Reading a nanobody interface with GreA

The target is the transcription elongation factor GreA from Candidatus Roizmanbacteria, possibly a single domain of it, and the binder is a 123-residue nanobody. Every structure and binding outcome here is computed, and none is measured.

Target sequence: MIKKILLTPEGLKEKEDEKNELKVQRGEAVKELVTARNMGDLSENGAYKAARFRLSGIDRRLRYIENVLRRVTITSKRTDGRVGIGTEVFVNDGVKDMTLTIVDSHESDFMRGKISLYSPIGKELMGRRAGEEVWIDTPKGSTKYKVLTVT

Starting design: QVKLEESGGGSVQAGGSLRLSCAASGHTSSNLIMGWFRQVPGKEREGVARISTSGGRTWYADSVRDRFTISQDNAKNTVYLQMNSLKLEDTAIYYCTLDNPLFSDGSGRSAVWGQGTQVTVSS

Numbering runs sequentially along each chain, without an antibody scheme, and swaps always refer to the binder. The starting design sits mainly on its third binding loop, CDR3. Its L102 and F103 lie against a hydrophobic patch around target I121, while D105, S107, R109 and S110 make hydrogen bonds around target S105. Framework Y95 hydrogen-bonds to target R60. Each variant is compared with the parent sequence, the best design so far.

What happens with R57->F in CDR2 and N100->V in CDR3? The pair is computed to be strongly unfavorable. R57 rests on target P139 and N100 on target F110 in the parent sequence. Hydrophobic replacements might seem suited to those rings, yet the variant has no reliable placement, and the old contacts do not say why.

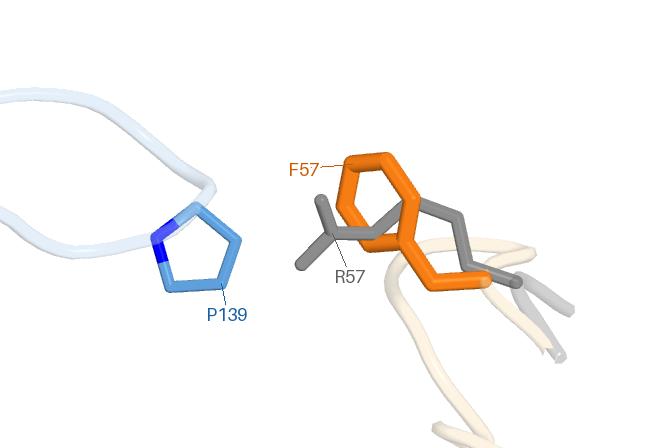
R57->F near target P139, overlaid on the earlier pose, with the old side chain gray, the new one orange and target residues blue. Throughout, dashed lines are the polar contacts of just the one model drawn; a bond that most other predictions lack is treated as absent in the text.

How about S29->Y in CDR1, with R109->E and S110->D in CDR3? This variant scores far below the parent sequence, with no dependable pose. R109 had hydrogen-bonded to target S105 and H106, S110 had packed on target D109, and S29 had no steady partner. New negative charges beside that aspartate may be repelled.

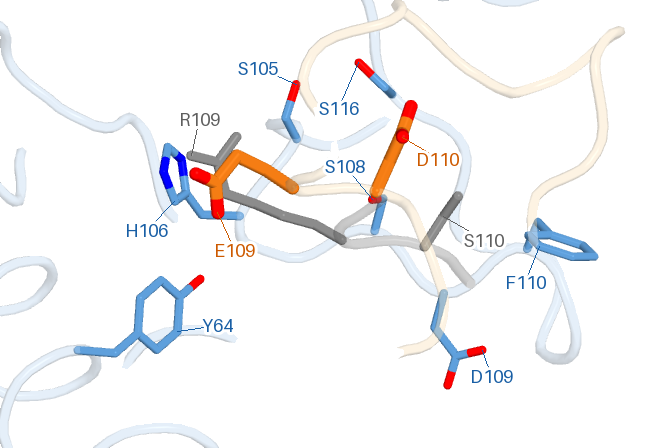
R109->E and S110->D with target S105, H106 and D109.

Can CDR3 take N100->L, F103->Y and S104->Y? Binding is predicted to weaken sharply, and the placement becomes uncertain. F103 normally nestles among target L100, F110, I115 and I121, where an added hydroxyl could lack a partner. The changes at N100, against target F110, and S104, grazing target P120, may also contribute.

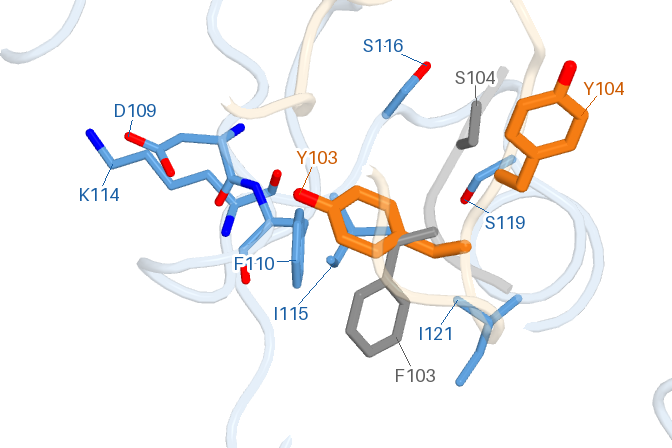
F103->Y and S104->Y overlaid on the earlier pose, near target F110, I115 and I121.

What if D99->Q, L102->N and D105->N put amides into CDR3? The calculation heavily disfavors them and finds no convincing pose. L102 had packed on target I121 and Y145, and D105 had hydrogen-bonded to target S105 and S116, while D99 hardly made contact. Losing a hydrophobic side chain and a charged hydrogen-bond acceptor could both be costly.

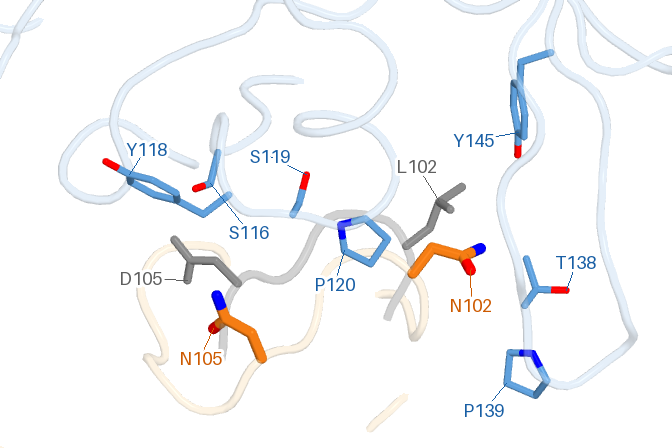
D105->N and L102->N overlaid on the earlier pose, near target S116, Y118 and Y145.

And N31->S in CDR1, together with D105->E and S110->M? These score far lower and leave the pose unresolved. N31 only brushes target K140. Glutamate keeps the charge of D105 but may overshoot the target serines, and methionine may crowd the backbone pairing of S110 with target F110.

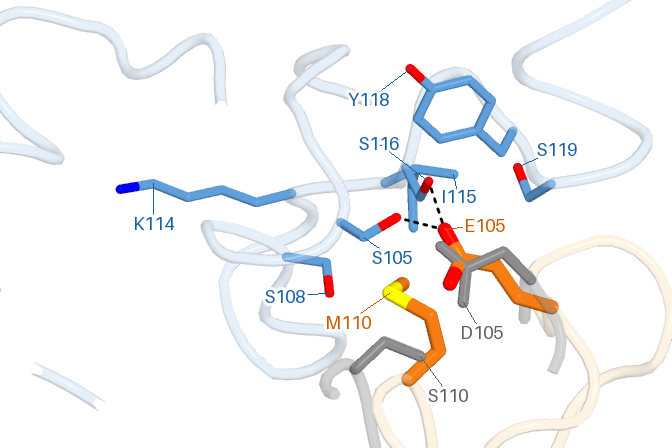
D105->E and S110->M with target S105, S108 and S116.

Where do R109->Q and S110->G lead? They are predicted to strengthen binding, and this variant becomes the parent sequence. Q109 gives up arginine's hydrogen bonds to target S105 and H106 but forms one to target Y64 and a backbone bond to target S108. G110 keeps the backbone bonds to target S108 and F110, and binder L98 now packs on F110. Smaller residues may let the loop settle closer, though neither swap is tested alone.

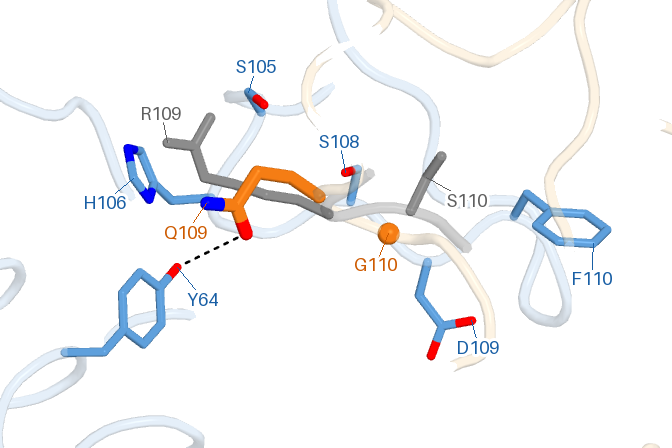
R109->Q and S110->G with target Y64, S105, S108 and F110.

What follows from R57->L, Q109->M and G110->Y? The set is computed to be very unfavorable, without a trustworthy pose. R57 barely reaches target P139 here. Methionine cannot reproduce the hydrogen bond from Q109 to target Y64, and tyrosine may be too bulky where G110 pairs with the target backbone.

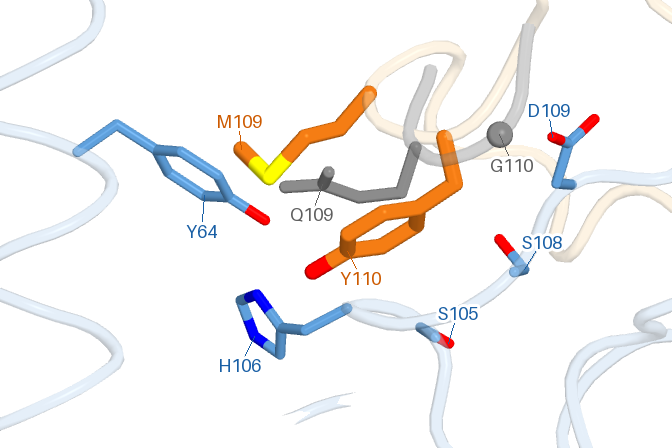
G110->Y and Q109->M with target Y64, S108 and D109.

How do L102->V and S104->F fare? They score far below the parent sequence, and no clear pose emerges. L102 packs on target I121 and I136, which the shorter valine may not reach. Phenylalanine also adds a ring where serine only skims target S119 and P120.

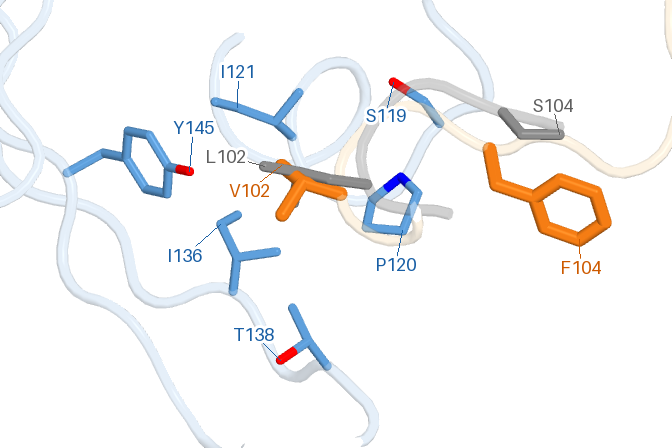
L102->V and S104->F with target P120, I121 and I136.

What about S54->I in CDR2, with N100->F and L102->P? The calculation strongly disfavors this variant and cannot place it reliably. S54 had grazed target K140, and N100 had lain on target F110. Proline has no backbone NH and restricts the chain, so it could disrupt the backbone bond between position 102 and target I121.

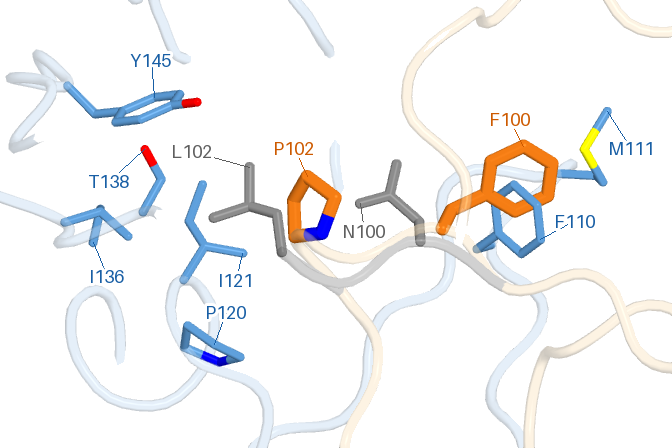
L102->P and N100->F overlaid on the earlier pose, near target F110 and I121.

What do F103->I, S104->E and G110->N do? Predicted binding weakens greatly, with the pose in doubt. Isoleucine is hydrophobic, but may not fill the space that the flat F103 ring occupies between target F110, I115 and I121. The other swaps add a charge near target P120 and bulk near target S108.

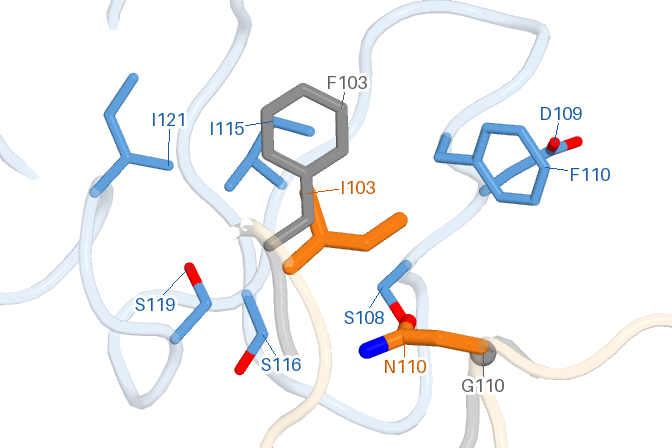
F103->I and G110->N with target S108, F110, I115 and I121.

Suppose the swaps are L102->M, S104->V and Q109->Y? The result is computed to be markedly unfavorable, with no settled placement. Methionine resembles leucine, but its unbranched shape may fit target I121 and I136 less well. Valine replaces a serine with little contact, and tyrosine may crowd the spot where Q109 meets target Y64.

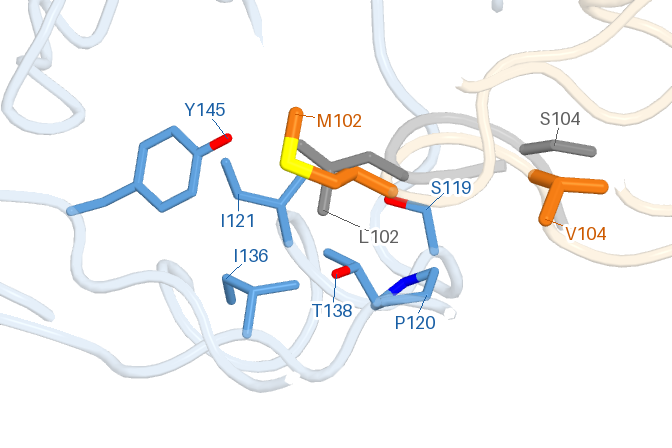
L102->M and S104->V with target P120, I121 and I136.

How does L32->V in CDR1 combine with F103->Y and S107->D? The variant scores much lower and lacks a credible pose. L32 only brushes target F110. Tyrosine again brings a hydroxyl to the hydrophobic patch, and aspartate replaces the serine that hydrogen-bonds to target S105, so the blame cannot be assigned.

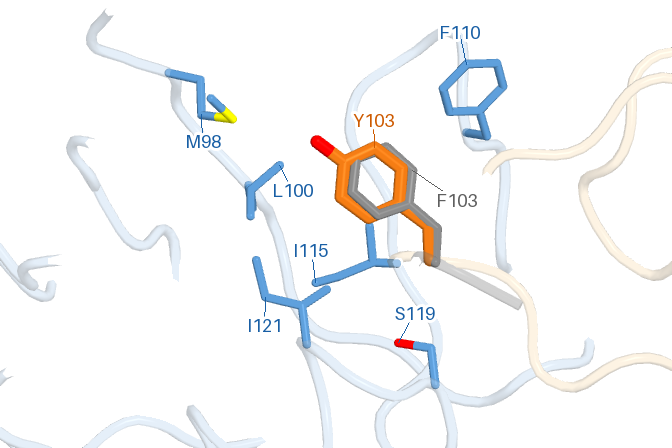
F103->Y with target L100, F110, I115 and I121.

What comes of L98->R, S104->G and S107->R in CDR3? Binding is predicted to weaken severely, and the pose is undetermined. Long, charged arginines replace both the leucine on target F110 and the small serine bonded to target S105. Glycine at the lightly touching position 104 may also loosen the loop.

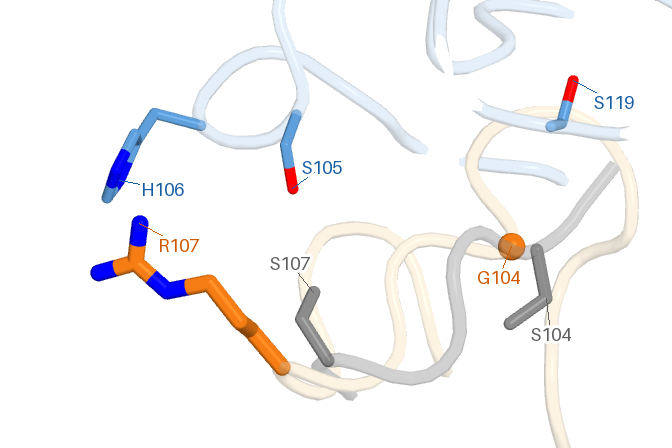
S107->R and S104->G overlaid on the earlier pose, near target S105, H106 and S119.

What of S29->G and S30->K in CDR1, with P101->W in CDR3? The calculation favors them, and all are carried into the parent sequence. P101 hardly touched target P120, whereas W101 packs on target P120, T138 and P139. Aromatic rings sit well against prolines, making this the likeliest source of the gain, though it is not isolated. G29 stays clear of the target, and K30 just grazes target D93.

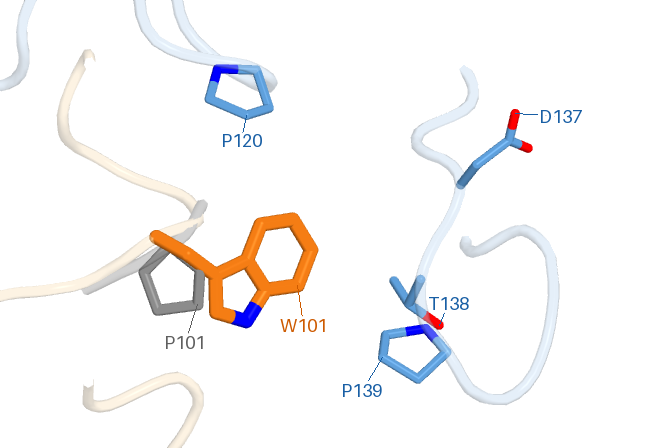
P101->W with target P120, T138 and P139.

What happens with D99->V and G110->S? This pair scores far below the parent sequence, with no reliable pose. Both old residues now only skim the target around F110. Serine held position 110 in the starting design, so the cost may come from valine or the changed surroundings; the contacts do not settle it.

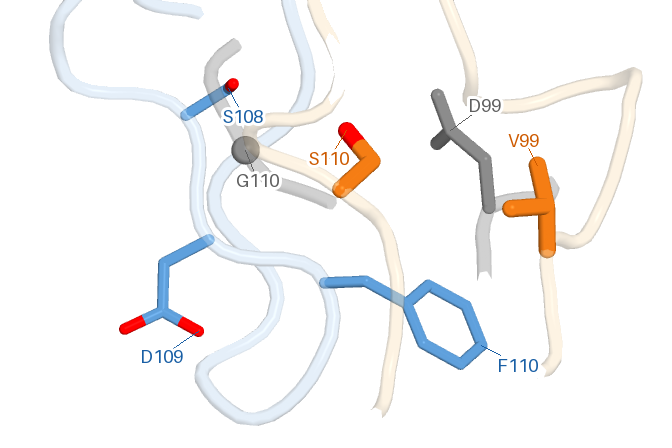
G110->S and D99->V with target S108, D109 and F110.

And L102->N paired with D105->S? They are computed to be highly unfavorable, and the nanobody adopts a different pose. N102 trades target I121 for a backbone bond to target Q25, while binder S105 has no steady partner. The lost contacts with target I121, S105, S116 and Y118 may have held the loop in place.

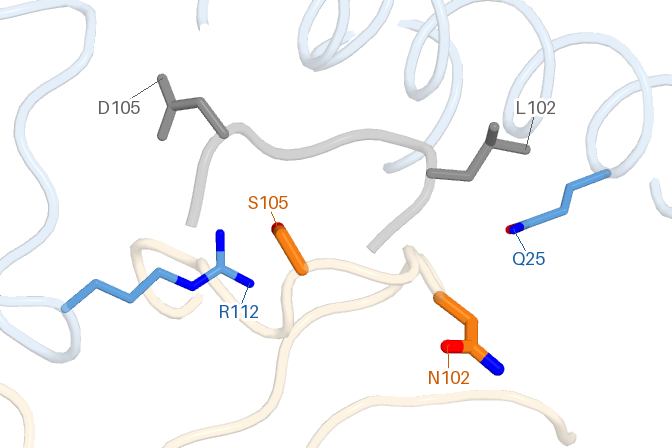
D105->S and L102->N near target Q25 and R112, with the old binder overlaid on the new pose.

How do I33->V in CDR1, S54->D in CDR2 and Q109->S fare? The variant scores above the parent sequence and replaces it. Binder S109 loses contact with target Y64 but still packs on target S105 and keeps the backbone bond to target S108, suggesting that Y64 is dispensable. Positions 33 and 54 have no steady contact before or after, so the gain has no evident explanation.

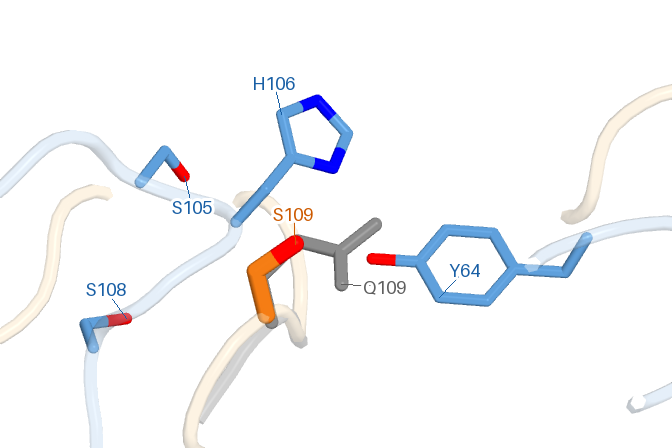
Q109->S with target Y64, S105 and S108.

What do H27->R and L32->W in CDR1 bring, alongside R57->V? They are predicted to weaken binding greatly. W32 adds target M111 to leucine's contact with target F110, but binder L98 loses F110, perhaps displaced by the larger ring. V57 loses arginine's contact with target P139, and position 27 has no steady partner either way.

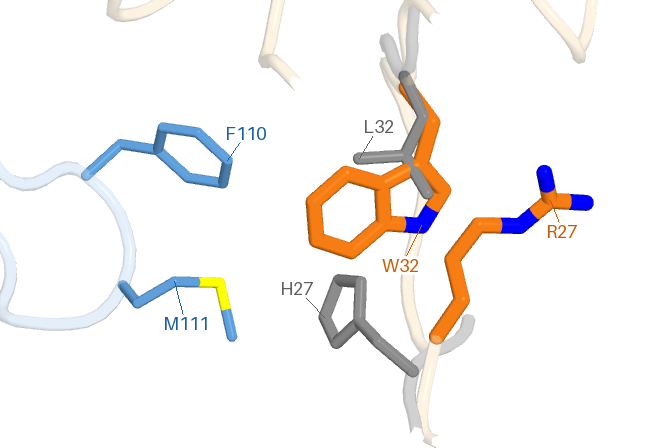
L32->W and H27->R with target F110 and M111.

The best design overall carries S29->G, S30->K, I33->V, S54->D, P101->W, R109->S and S110->G. It scores far above the starting design, although its predicted interface is only moderately certain.

Final design: QVKLEESGGGSVQAGGSLRLSCAASGHTGKNLVMGWFRQVPGKEREGVARISTDGGRTWYADSVRDRFTISQDNAKNTVYLQMNSLKLEDTAIYYCTLDNWLFSDGSGSGAVWGQGTQVTVSS

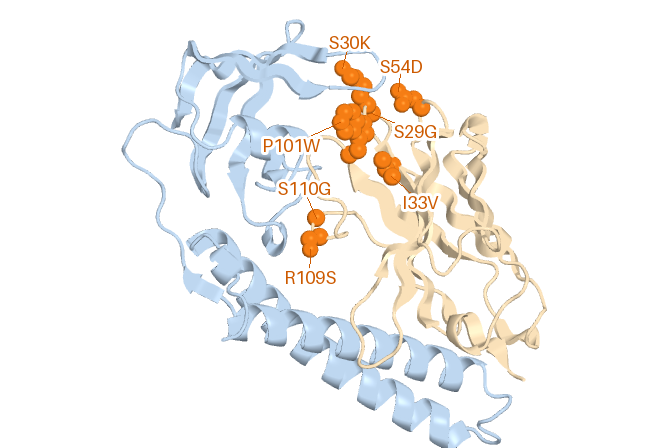
The final complex, with the target pale blue, the binder pale orange and side chains that differ from the start as orange spheres.

So what does GreA want from a binder? The predictions favor a CDR3 with a hydrophobic center: W101 on target P120, T138 and P139, L102 on target I121, and F103 among target L100, F110, I115 and I121. Beside it, they favor short polar side chains, D105 and S107, bonding to target serines, followed by serine at 109 and glycine at 110. Binder L32, L98 and N100 cover target F110, R57 rests on target P139, and Y95 bonds to target R60.

The predictions argue against reshaping L102, F103 or D105, even conservatively, and against bulk at 110 or acidic residues near target D109. Every variant altering R57, D99, N100, S104 or S107 also scores far lower. Because swaps always come in groups, these preferences for individual positions remain inferences.